Q: What surface does this minibinder cover on its target, an RES domain-containing protein?

The target sequence is: MLLYRISKCTYIEDLSGTGARLYGGRWNSIGKPMVYMASSRALAMLEVLVHLPPGLIPADFCQATFEVPDDIQVLDMAKLPSNWQEYPEPARLKTMGDAFLKARKHLLLKVPSAVVSEEFNYLLNPAHVGINTVSIVEVKPFTFDERLI

The 93-residue starting binder is: QSLEEIYEEYARRLERYAEGDPGLRRALERMQRIAERAVEERSPERFARDFARFLEENADDIGGYADLFKQYALAIAAVRFGGTSALDELFYH

In silico complex, binder last:
């Protein structure tokens, strides 16, 4: 299946999960490597945009398309806390993502997007052996439409 | 809205959340001290390194506000160092 990432061009091909390890994320504790990918280019863009300060859009973003195997754990939606979409997020989300990383049973965890709740993000475990099956289909420069910023 | 106004807005938001939250107050003060030290040394690289360590060492005090601290760090870098490139790994998920 195809998944999408938008990041600074320097790191767009790097699947180590170092950014999430250093800075944390919605579904991982600081110190835990994870790679965040979106189900669509539009969702990947929105996921970056919501974290950027207005008037502070950095240059040198790239978009990548990855091909990943069908080795996907689906999040048990019944276990989500009722406030799972809040910003800042409840700590339980990081506990769930950390448990996925520790288990190493699947390459990917499918989670709902807090930005577009009917759409999904996919969390890649860099420590899973299946990491070597992930391939880059395309990388190209990305810029936000000026009306969005 | 100028870069300085954006920077001040994040500082005010964190100050407001820190009212009645001693842990968050401590985290905010540590963050501000890290920023001022890096400014004095004219080192955005020190800022990025110390900020990453700050997030790790102060996770309990920061609580759910880590993303707001990341946005504040971007604003500090833009205003005090003239660019955000030292924090490029922040966009690296």

A: The binder's helices cover target Tyr23, His51, Tyr87 and a loop carrying Pro53 and Leu56. Its C-terminal tail reaches a more polar area around target Arg5, Lys8 and Asp14. All structures and outcomes here are computed predictions, with no assay behind them. Each mutant of the binder is built on, and compared with, the best design so far, called the incumbent.

Q: Binder Phe51 and Leu90 both rest against target Tyr23. What happens with Phe51Val and Leu90Val?

A: The mutant scores below the starting design and cannot be placed reliably on the target. Two short valines may leave Tyr23 poorly covered, though their effects cannot be separated.

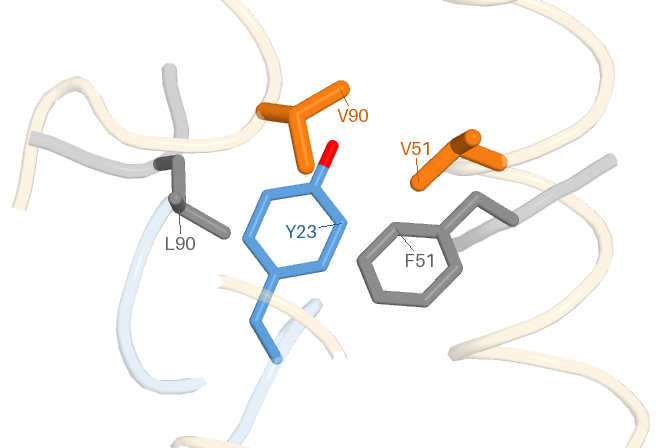
Phe51Val and Leu90Val beside target Tyr23, with old side chains gray, new ones orange and target residues blue. In every panel, a dashed line is a polar contact in that particular model; a bond that most other predictions lack is treated as absent in the text.

Q: And Ala66Leu, in helix 4, where alanine has no consistent target contact?

A: It is favored by the calculation and becomes the incumbent. Leucine reaches target Gly24, probably filling space beside a residue with no side chain of its own.

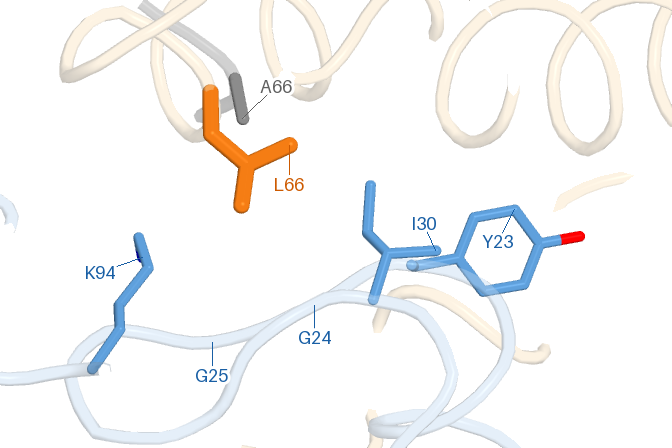
Ala66Leu near target Tyr23, Gly24, Gly25 and Ile30.

Q: Further along that helix, Leu74 lies against target Pro53. What does Leu74Thr do?

A: It brings a large predicted loss. Threonine touches target Leu56 instead of Pro53. The proline ring offers a nonpolar surface, which a shorter, partly polar side chain presumably covers less well.

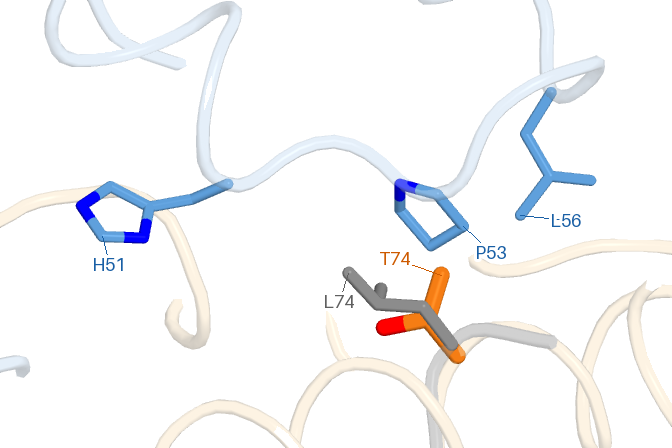
Leu74Thr among target His51, Pro53 and Leu56.

Q: What about Ala52Val, in helix 3, where alanine touches target Tyr23?

A: That is a predicted gain, and it is carried forward. Valine keeps Tyr23 and adds target Leu22, while binder His93 picks up target Ala20. The extra methyl groups likely extend the hydrophobic patch.

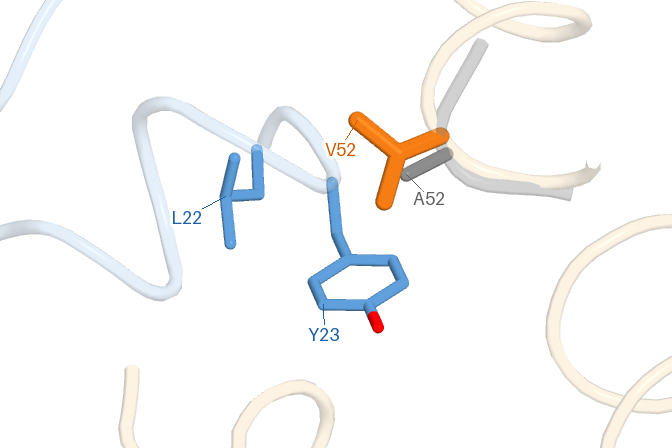
Ala52Val beside target Leu22 and Tyr23.

Q: Suppose Phe51His comes with Leu68Phe. Binder Phe51 meets target Tyr23, and the backbone of Leu68, in helix 4, hydrogen-bonds to target Tyr87.

A: The pair is strongly disfavored by the calculation. Histidine finds no lasting partner, and phenylalanine leans on Tyr87 without the hydrogen bond. Contacts form with target Ile30, but others with target Leu22, Ala20 and Gly24 disappear. Poorer packing around Tyr23 may contribute, though either mutation could be responsible.

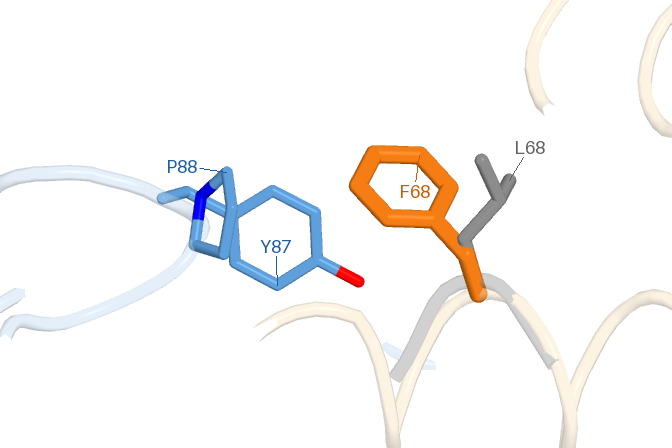
Leu68Phe beside target Tyr87 and Pro88.

Q: How do Ala78Val and His93Tyr fare? Ala78, in helix 4, grazes target Leu56. His93 ends the tail, touching target Gly19, Ala20 and Tyr36 and hydrogen-bonding to the Gly24 backbone.

A: Together they are predicted to destabilize the complex. Valine settles against Leu56, but binder Leu3 loses that contact. Tyrosine retains only Ala20 and Tyr36, so the missing hydrogen bond may be part of the cost.

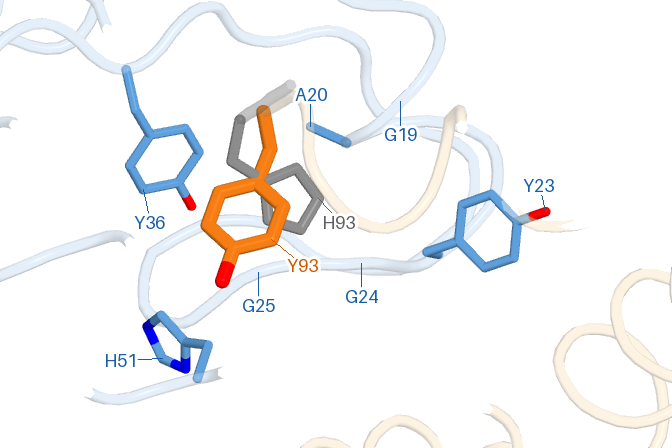
His93Tyr near target Gly19, Ala20, Gly24 and Tyr36.

Q: Tyr10, in helix 1, sits on target Pro53. What if Tyr10His accompanies Phe51Met, at the position facing target Tyr23?

A: This mutant scores far below the incumbent. Histidine only brushes target Pro53 and Pro54, and methionine holds no steady contact. Among other shifts, binder Lys70 loses its hydrogen bond to target Gly24. Both original rings plausibly supply packing that their replacements cannot.

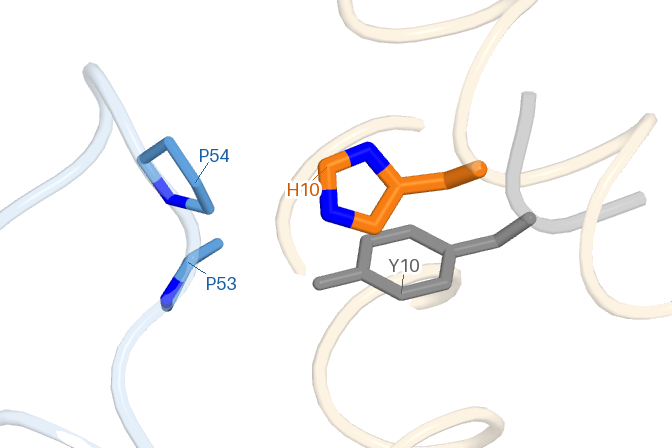
Tyr10His beside target Pro53 and Pro54.

Q: Asp67, in helix 4, hydrogen-bonds to target His51 and Tyr87, and binder loop residue Thr84 touches target Leu56. What of Asp67Ala with Thr84Val?

A: The predicted loss is large, and no dependable binding arrangement emerges. Alanine cannot make side-chain hydrogen bonds, which is a reasonable explanation, but Thr84Val may also matter.

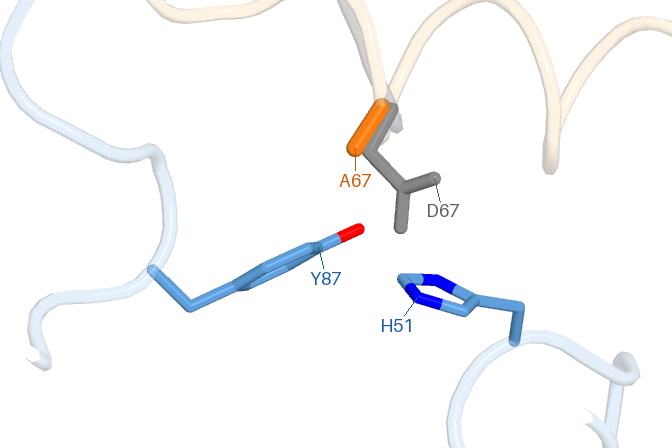
Asp67Ala beside target His51 and Tyr87.

Q: In the tail, Tyr92 contacts target Arg5, Tyr11, Thr18 and Gly19, with hydrogen bonds to Arg5 and Gly19. How does Tyr92Lys compare?

A: It is predicted to destabilize the complex greatly. Lysine keeps Tyr11 and forms a salt bridge with target Asp14, but puts a positive charge near Arg5. Repulsion and lost hydrogen bonds probably outweigh the new pairing.

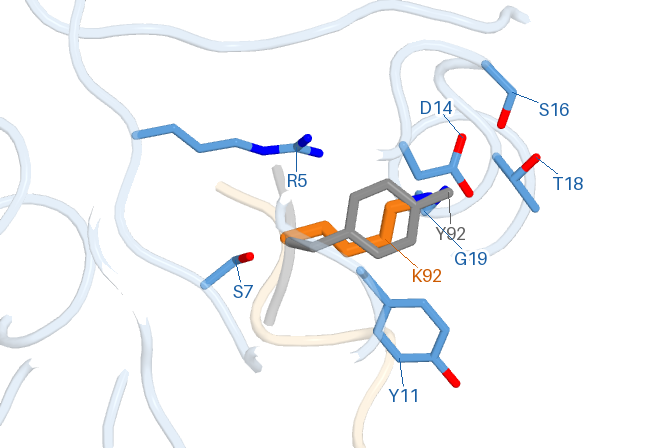
Tyr92Lys among target Arg5, Tyr11, Asp14 and Gly19.

Q: And Leu90Met with His93Asn? The leucine touches target Tyr23, and the histidine target Gly19, Ala20, Gly24 and Tyr36.

A: The mutant scores above the incumbent and replaces it. Methionine stays on Tyr23, while asparagine makes only glancing contacts with target Arg5, Ile6, Tyr36, Ala44, Glu47 and Val48. Binder Tyr92 loses target Thr18. These contacts do not explain the gain or single out either mutation.

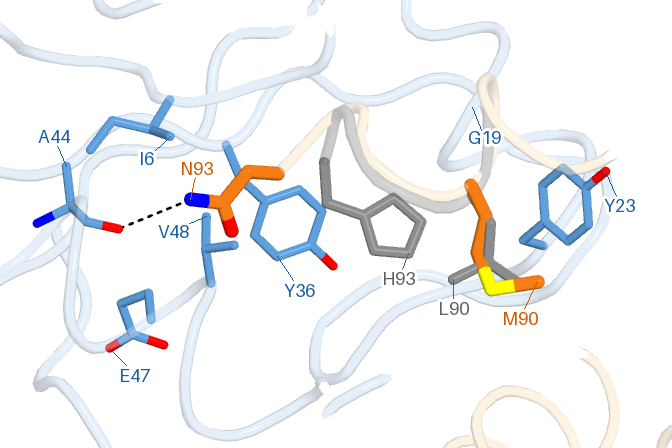
Leu90Met and His93Asn with target Ile6, Tyr23, Tyr36 and Glu47.

Q: Binder Phe91 lies against target Lys8, Leu52, Pro58 and Phe61. Binder Tyr92 now touches target Gly19, Ala20 and Tyr36 and hydrogen-bonds to Arg5 and Gly24. What follows from Phe91Leu with Tyr92Gln?

A: A large predicted gain, and both are kept. Leucine gives up Leu52 but retains the rest and adds a backbone hydrogen bond with Lys8. Glutamine hydrogen-bonds to Arg5 and touches target Ser7. Elsewhere, binder Tyr17 and Tyr65 replace Asp67 against target Tyr87, and binder Gly64 pairs its backbone with target Glu89. Smaller side chains may let the tail settle differently, and glutamine, unlike lysine, brings no positive charge to Arg5. The credit belongs to the pair.

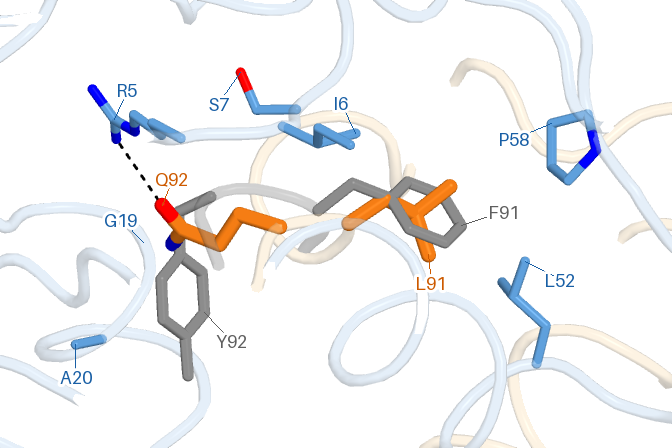
Phe91Leu and Tyr92Gln near target Arg5, Ser7, Leu52 and Pro58.

Q: Tail residue Asp88 forms a salt bridge with target Lys8 and touches Tyr11. What if Asp88Glu is combined with Gln92Gly, at the position meeting target Arg5 and Ser7?

A: The calculation strongly disfavors this and yields no trustworthy pose. Glycine removes the side chain that engages Arg5 and may loosen the tail, but this mutant cannot apportion the loss.

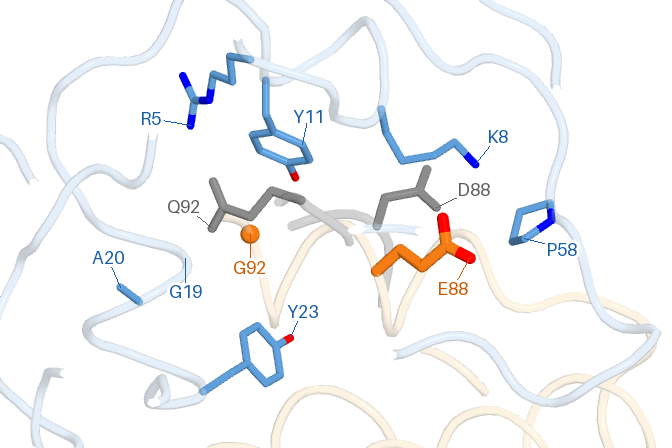
Asp88Glu and Gln92Gly laid onto the incumbent's pose, near target Arg5, Lys8 and Tyr11.

Q: What about Asp88Glu alone, changing just that partner of target Lys8 and Tyr11?

A: It also scores far below the incumbent, again without a reliable placement, so this mutation suffices for a large loss. The charge is unchanged, which suggests that the site depends on aspartate's shorter reach.

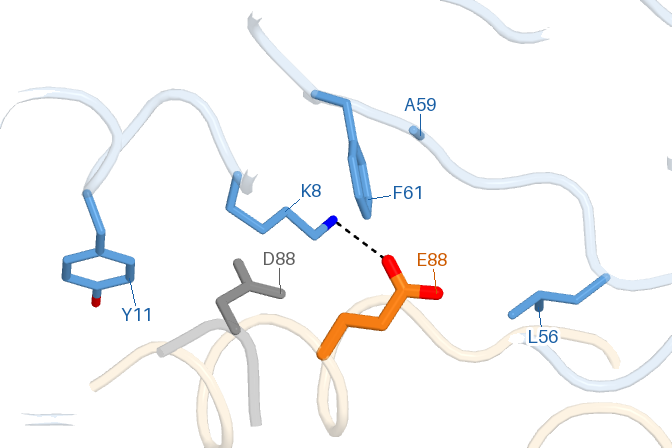
Asp88Glu near target Lys8, Tyr11 and Phe61.

Q: In helix 1, binder Ile6 skims target Pro53, Pro54 and Gly55. How does Ile6Arg do?

A: It is disfavored by the calculation. Arginine rests on Pro54, but binder Ala78 loses target Leu56, and target Tyr11 trades binder Asp88 for Gln92. A long, charged side chain may disturb the fit along this nonpolar loop.

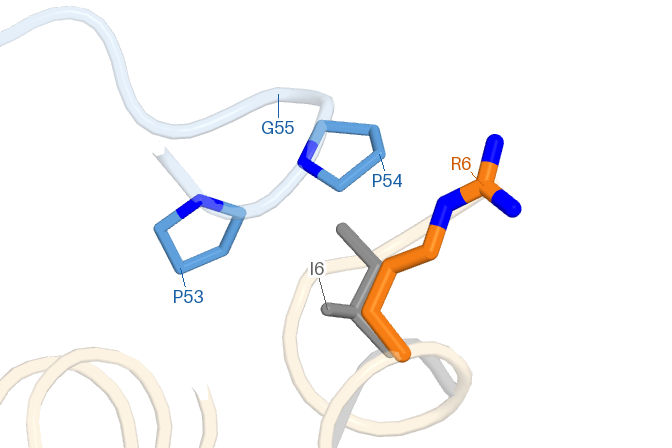
Ile6Arg beside target Pro53, Pro54 and Gly55.

Q: Binder Asp67 now touches and hydrogen-bonds to target His51. What does Asp67Gln change?

A: The prediction is essentially level, so the incumbent stays. Glutamine keeps both interactions and adds a hydrogen bond to the target Val50 backbone, while binder Leu91 loses its bond to target Lys8. Hydrogen bonding to His51 seems to matter more than negative charge.

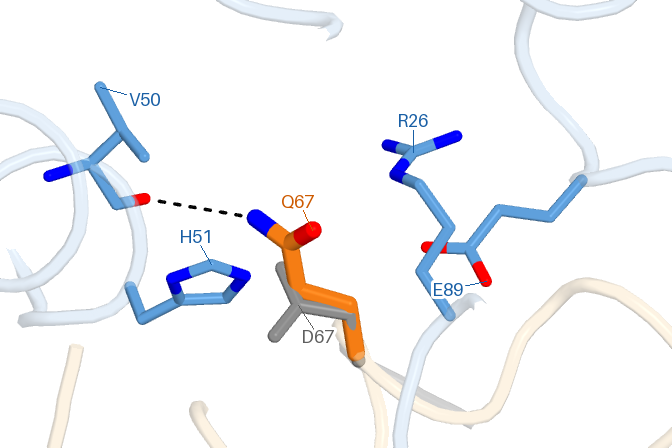
Asp67Gln near target Val50 and His51.

Q: And Val52Leu, where valine covers target Leu22 and Tyr23?

A: That gives a predicted loss. Leucine touches the same two residues, and although some contacts appear elsewhere, the tail loses contacts with target Tyr11 and Thr18. Since valine also scores above alanine, the site appears to suit an intermediate size.

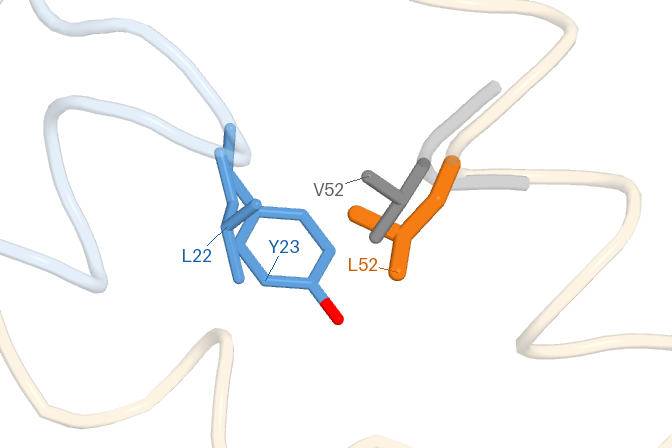
Val52Leu beside target Leu22 and Tyr23.

Q: What about Tyr10Phe with Asp67His, at the positions meeting target Pro53 and His51, respectively?

A: They are predicted to destabilize the complex substantially. Phenylalanine covers target Pro53 and Pro54. Histidine touches target His51 and Tyr87 and bonds to the Val50 backbone, but lacks the His51 hydrogen bond that aspartate and glutamine share. That absence, or the tail's lost contacts with target Tyr11, may contribute, though neither mutation is isolated.

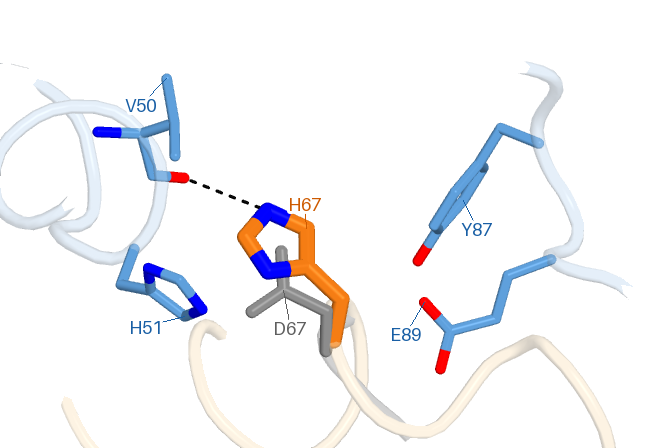
Asp67His among target Val50, His51 and Tyr87.

Q: Binder Glu89 touches target Tyr11 and Thr18, near the like-charged Asp14, and binder Met90 touches target Tyr23. What happens with Glu89Trp and Met90Trp?

A: The mutant scores far below the incumbent. Trp89 spreads over target Tyr11, Asp14, Thr18, Gly19, Leu22 and Tyr23, and Trp90 meets target Tyr23 and His51. Binder Tyr17 and Tyr65 yield target Tyr87 to Asp67 and Leu68, and binder Gly64 loses its backbone bond. The bulky rings may gain local contact by shifting the rest of the binder.

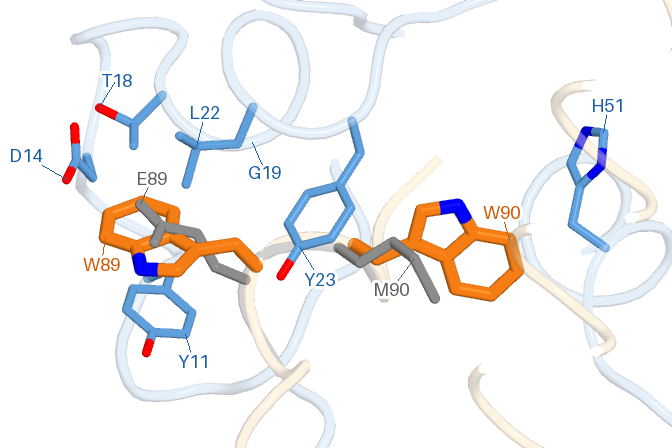
Glu89Trp and Met90Trp with target Tyr11, Asp14, Tyr23 and His51.

Q: Which design is best overall?

A: The one carrying Ala52Val, Ala66Leu, Leu90Met, Phe91Leu, Tyr92Gln and His93Asn. It scores far above the start, and its interface is confidently predicted.

Its sequence is: QSLEEIYEEYARRLERYAEGDPGLRRALERMQRIAERAVEERSPERFARDFVRFLEENADDIGGYLDLFKQYALAIAAVRFGGTSALDEMLQN

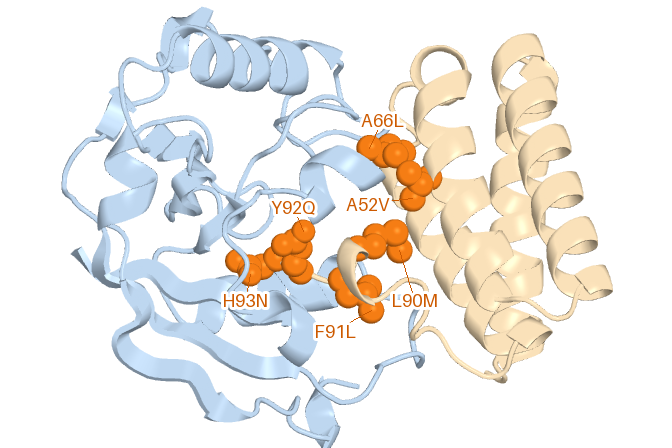
The final complex, with the target pale blue, the binder pale orange and side chains that differ from the start as orange spheres.

Q: What does this target want from a binder?

A: The predictions favor nonpolar side chains of fitting size on the helices. Binder Phe51, Val52 and Leu55, joined by Met90 in the tail, surround target Tyr23, and binder Leu66 covers target Gly24. Binder Tyr10 and Leu74 hold target Pro53, while binder Tyr17, Tyr65 and Leu68 meet target Tyr87. Position 67 appears to need a hydrogen-bonding partner for target His51, either aspartate or glutamine.

In the tail, they favor Asp88 against target Lys8, Leu91 against target Pro58 and Phe61, and neutral amides at the end, with Gln92 bonding to target Arg5 and Asn93 to the target Ile6 backbone. Support for positions 90 to 93 comes from paired mutations, as does the case for keeping rings at 10 and 51.

They disfavor threonine at 74, lysine at 92, arginine at 6, paired tryptophans at 89 and 90, and even one extra carbon on Val52 or Asp88. Added contacts alone do not ensure a predicted gain, so each change has to be judged by what happens across the whole interface.